Side-chain replacements in a minibinder against a BlaI/MecI/CopY family regulator

The target is a BlaI/MecI/CopY family transcriptional regulator from Aestuariimicrobium.

Target sequence: MAVLGELEHQVMRVVWDAHEPVSVRTVYEALVTHRELAYTTVMTVMDRLAKKGVLTREQQGRAWLYVPAQTQAAMVADEIVSLLEESGDQGMRVIGEFVARLPPELVEHARLCLGVRPAEVAPVRRRPGGSAAGVRSRPLR

Starting binder: NNNNKKKKKKKMIIMIKKAIAFYGEDGEEDEELIREAEEFARRYGASEEIRELLRKAARRLPPEDFRLLLEDLRRVANQ

All structures and binding effects here are computed rather than measured, so they may be mistaken.

G24D+D72H appears to impair binding severely compared with the starting design. The binder's D72, in helix 4, rests against target A38 and Y39 and hydrogen-bonds to T40 and the backbone of Y39 and T40. Its loop residue G24 only grazes target Q59, R62 and W64. The variant cannot be placed reliably on the target. Histidine probably cannot reproduce the carboxylate's hydrogen bonds, but G24D may share the blame.

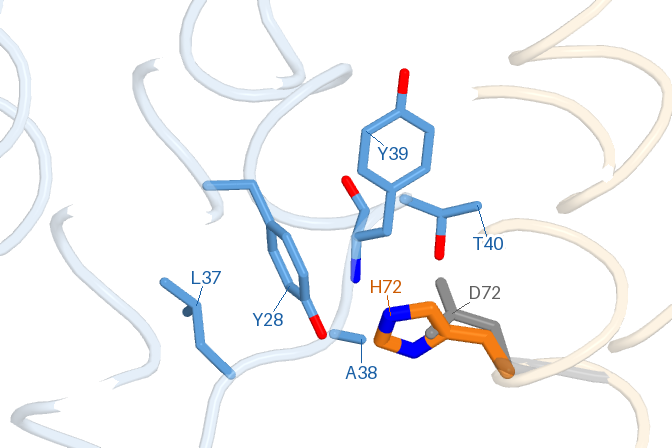
D72H laid onto the earlier pose near target Y28, L37, A38, Y39 and T40, with the old side chain gray, the new one orange and target residues blue. Throughout, dashed lines are the polar contacts of just the one model drawn; a bond that most other predictions lack is treated as absent in the text.

Judged against the current lead, still the starting design, A19F+D65W has a far looser predicted hold. Binder A19, in helix 1, sits against target M43. D65, in helix 4, forms a salt bridge with target R25 and a hydrogen bond with Y39. No dependable complex emerges, and either crowding by the new rings or loss of those polar bonds could be responsible.

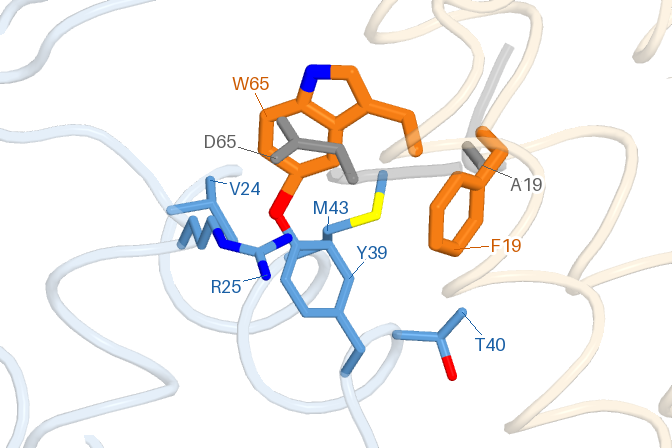
A19F+D65W with target V24, R25, Y39, T40 and M43.

With F22W+E25Y, the binder is expected to bind more loosely. F22, in helix 1, nestles against target V24, M43, D47 and Y66. Tryptophan keeps M43, D47 and the backbone hydrogen bond to target W64, but loses V24 and trades packing on Y66 for a hydrogen bond. In the binder's loop, Y25 turns glancing contacts with target Q59, G61 and R62 into close ones and hydrogen-bonds to the G61 backbone. A poorer fit at position 22 may outweigh those additions.

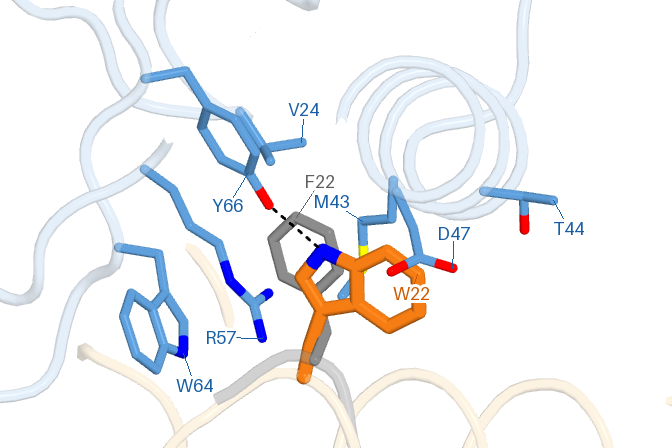
F22W among target V24, M43, T44, D47, R57, W64 and Y66.

After D65Q, the computed affinity is much lower, and the binder has no reliable placement. Glutamine can still hydrogen-bond, but it is longer and uncharged. Since this replacement comes alone, it suggests that a short acid is needed to engage target R25 and Y39 together.

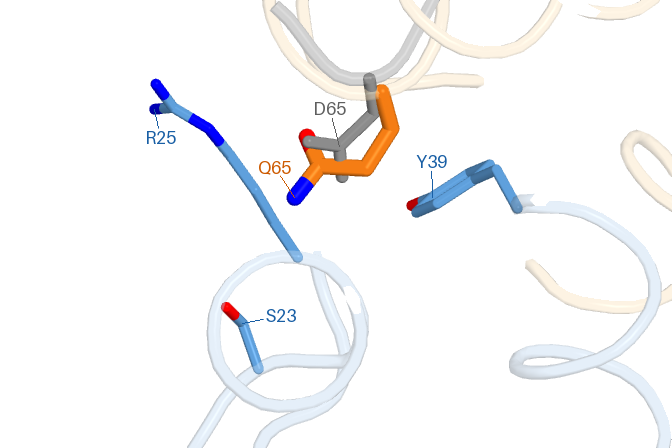
D65Q beside target S23, R25 and Y39.

According to the prediction, E64A makes the binder about as good at holding the target as before. This helix 4 glutamate also forms a salt bridge with target R25, and alanine loses it while still touching the arginine. That charge pair therefore seems dispensable. The starting design remains the current lead.

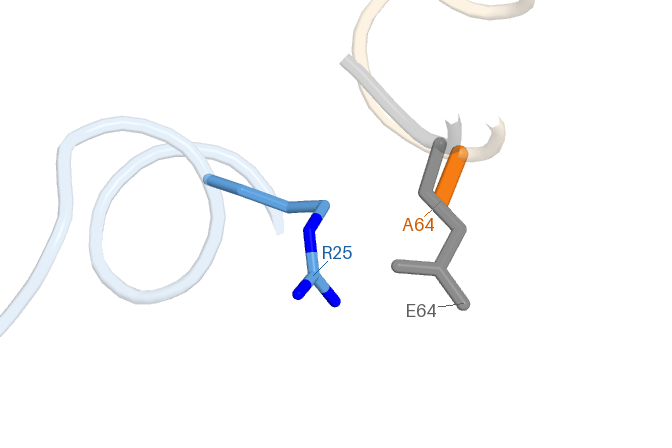
E64A next to target R25.

For L61W, the modelled consequence is a gain in binding. In the loop before helix 4, binder L61 offers only a backbone hydrogen bond to target R62. Tryptophan keeps it and reaches target Y39 and M43, plausibly burying more nonpolar surface, although binder A19 loses its packing against M43, and F22 against target Y66. This variant becomes the current lead.

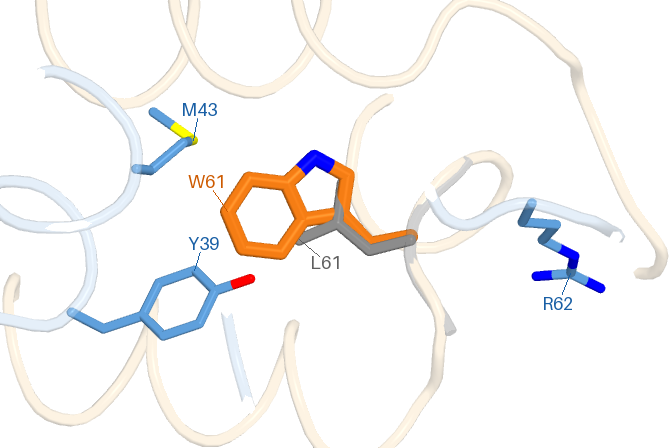
L61W with target Y39, M43 and R62.

M15I+E29D appears to improve binding. In the current lead, M15 of helix 1 only brushes target T40, whereas the branched isoleucine settles against it. Binder position 29, in a loop, has no lasting target contact with either acid. The closer fit at T40 is the visible explanation, though neither replacement is tested alone. Both are carried forward.

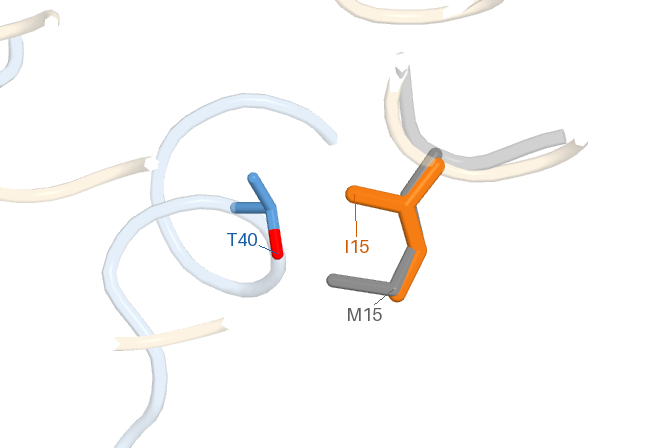
M15I beside target T40.

Compared with the current lead, A19I+D65R has a much weaker predicted grip, with no trustworthy arrangement of the complex. Arginine puts a positive charge where binder D65 pairs with target R25, so repulsion may add to the loss of the short acid. Isoleucine also adds bulk near target M43, and its share cannot be separated.

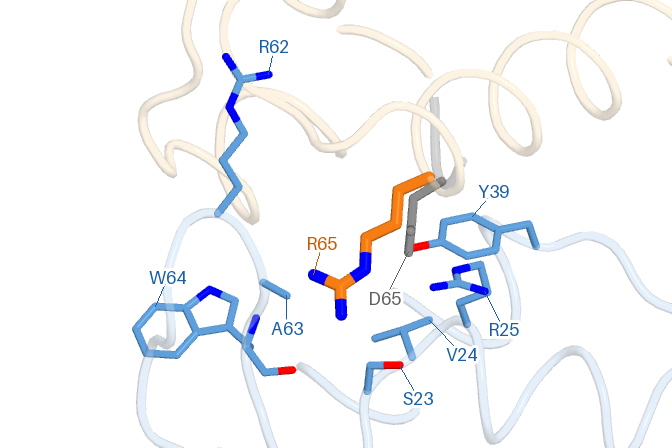
D65R laid onto the earlier pose, with target residues including V24, R25, Y39 and R62.

Once R60Q+W61A is introduced, the binder is predicted to bind more tightly. Binder position 60, in helix 3, only skims target R62 before and after. Alanine keeps the backbone hydrogen bond to R62 but gives up tryptophan's packing on target Y39 and M43. Meanwhile binder A19 regains M43 and F22 regains target Y66, while binder Y23 loses packing against target R62, A63 and W64. Helix 1 may seat better, but these mixed changes do not settle the cause. Both replacements join the current lead.

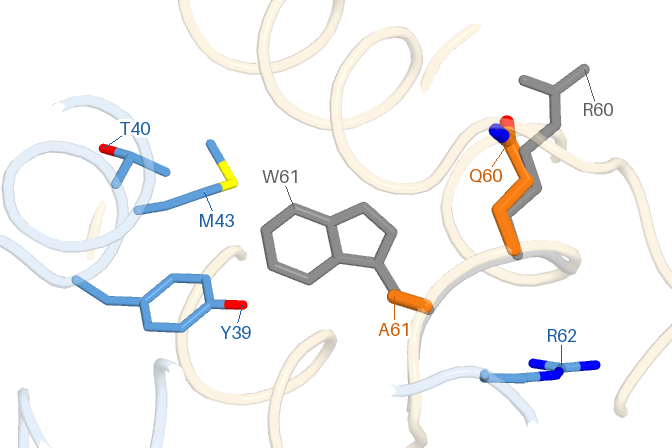
R60Q+W61A with target Y39, T40, M43 and R62.

After Q60R+A61L, which restores the starting residues at both positions, the expected affinity is far lower. Their own contacts with target R62 are unchanged, but the binder's loop residue E28 loses a backbone hydrogen bond to that arginine, hinting at an indirect effect. Bulk alone is a poor explanation, since tryptophan outperforms leucine at position 61. Leucine may occupy space without tryptophan's compensating contacts, or Q60 may matter in its own right.

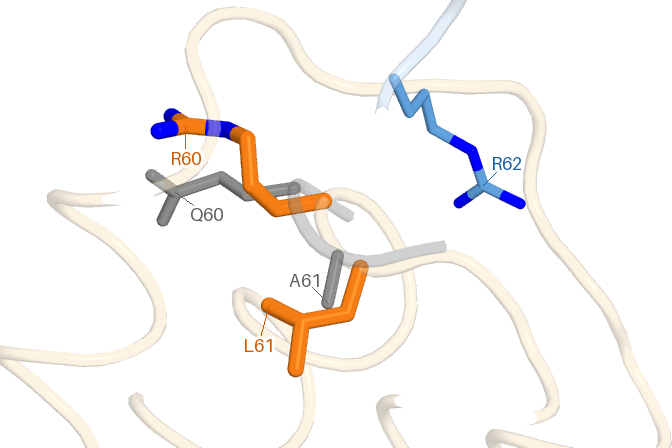
Q60R+A61L beside target R62.

By the prediction, E64Q+D72N makes the binder much worse at holding the target. Binder position 64 touches target R25 either way and has already tolerated alanine, so suspicion falls on D72N. Asparagine keeps the hydrogen bond to the target's Y39 backbone but loses the bonds to T40 and the packing on A38 and Y39. It swaps an accepting oxygen for a donating amide group, which probably suits this site poorly.

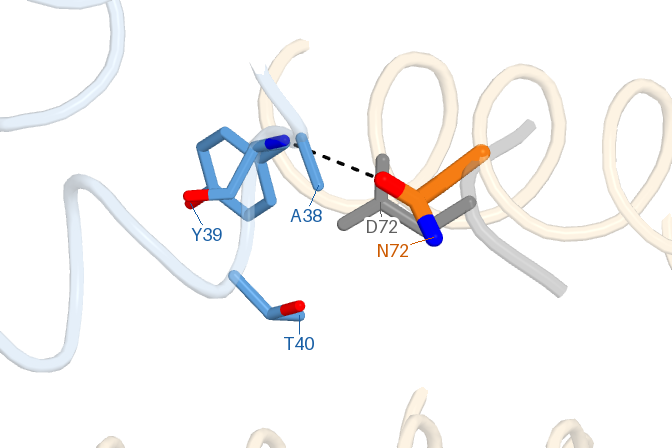
D72N with target A38, Y39 and T40.

K9E+Y23F makes little difference to modelled complex formation. Both lie in helix 1, where position 9 has no persistent target contact. Binder Y23 hydrogen-bonds to target Y39 and leans on M43, while phenylalanine, lacking the hydroxyl, makes only light contact with these and nearby residues. The hydrogen bond seems to add little, and the current lead stays.

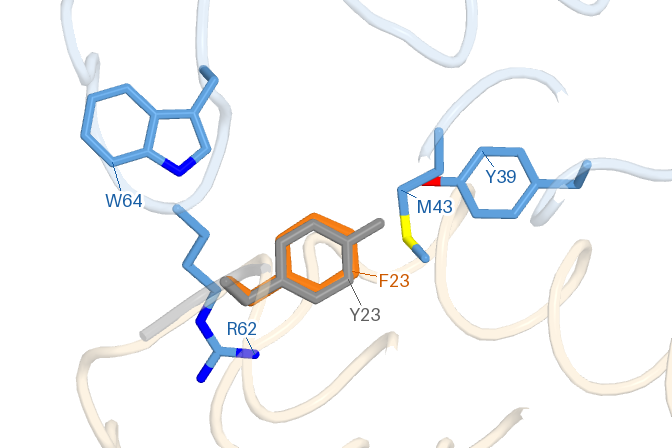
Y23F near target Y39, M43, R62 and W64.

K9E alone appears to have essentially no effect on binding. Neither lysine nor glutamate engages the target steadily, so the charge reversal is unlikely to be masking an effect of Y23F in the previous variant. It is not kept.

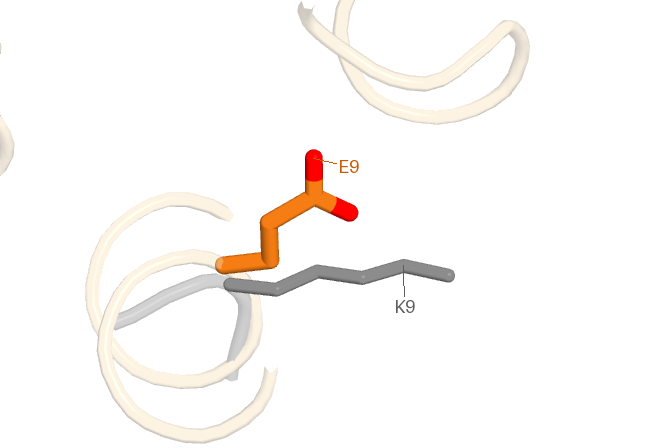
K9E, with no target residue close enough to draw.

Set against the current lead, Y23F+I34L has a predicted hold that is neither clearly firmer nor looser. F23 again loses the hydrogen bond to target Y39 and the packing on M43. Binder position 34, in helix 2, makes no sustained target contact with either side chain. This supports the hydroxyl being optional, and neither replacement is carried forward.

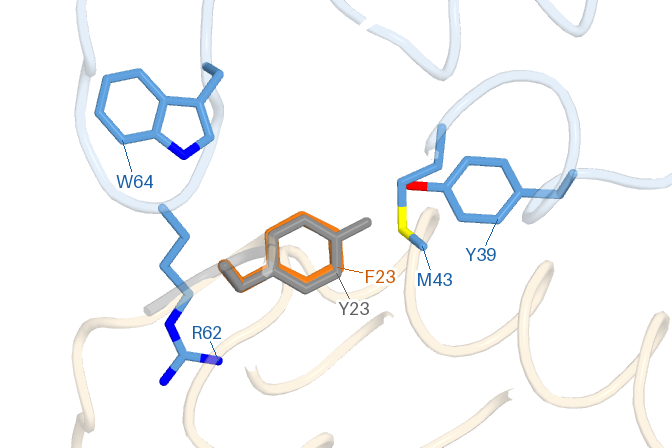
Y23F in this variant, with target Y39, M43, R62 and W64.

With F22M+D72K, the binder is expected to bind far more loosely, and its position on the target becomes uncertain. Flexible methionine replaces the ring lying against target V24, M43, D47, W64 and Y66. Lysine brings a long, positive donor to the site where aspartate bonds with target Y39 and T40. Either change could account for the loss.

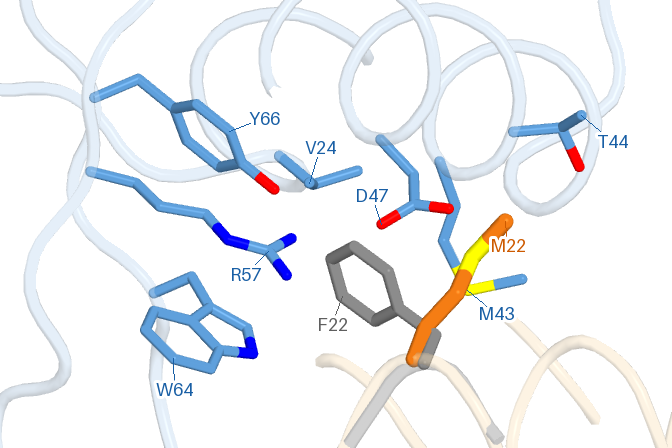
F22M laid onto the earlier pose among target V24, M43, T44, D47, R57, W64 and Y66.

After F22P+P62G, the computed affinity is much lower, again without a credible bound structure. Proline removes the aromatic ring and may distort helix 1 where its backbone bonds to target W64. Glycine removes binder P62's ring, which rests on target R62 and A63, and probably loosens that loop. Their contributions cannot be told apart.

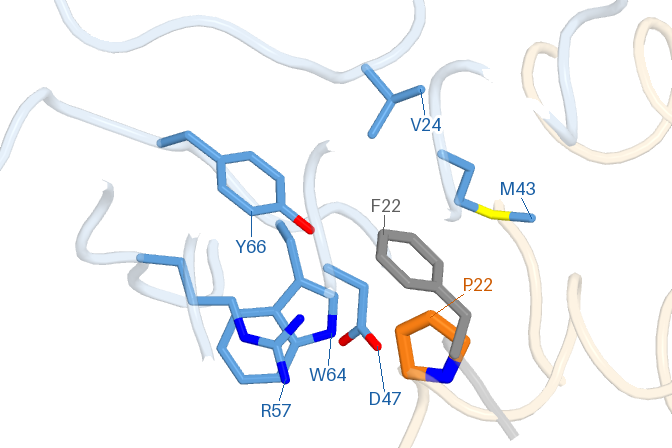
F22P with target V24, M43, D47, R57, W64 and Y66.

The best design overall carries M15I+E29D+R60Q+L61A relative to the start. It is predicted to bind far better, with a confidently modelled interface.

Final binder: NNNNKKKKKKKMIIIIKKAIAFYGEDGEDDEELIREAEEFARRYGASEEIRELLRKAARQAPPEDFRLLLEDLRRVANQ

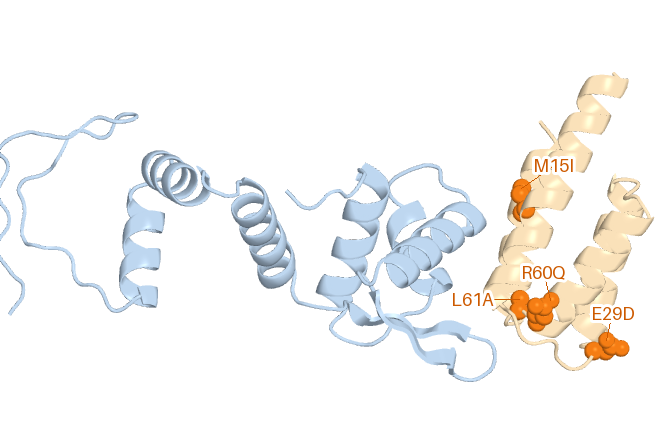
The final complex, with the target pale blue, the binder pale orange and side chains that differ from the start as orange spheres.

For this target, the predictions favor short acids at binder positions 65 and 72. D65 pairs with target R25 and Y39, and D72 bonds with Y39 and T40. Every variant that replaces either fares far worse, even with an amide, though only position 65 is tested alone. Between them, binder L68 lies against target R25, Y28 and Y39 and is never varied. Phenylalanine seems preferred at position 22, against the target patch around V24, M43, W64 and Y66, although its alternatives all come with a second replacement.

Around that core, the predictions favor binder I15 against target T40, introduced with D29, and Q60 together with a small A61. The favored design also keeps A19 against target M43 and holds target R62 through backbone hydrogen bonds from binder E28, A58, R59 and A61, with P62 alongside. The charges at binder positions 9 and 64 and the Y23 hydroxyl look negotiable. What the predictions argue against is neutralizing or reversing either key aspartate, replacing the F22 ring, and returning to R60 with L61.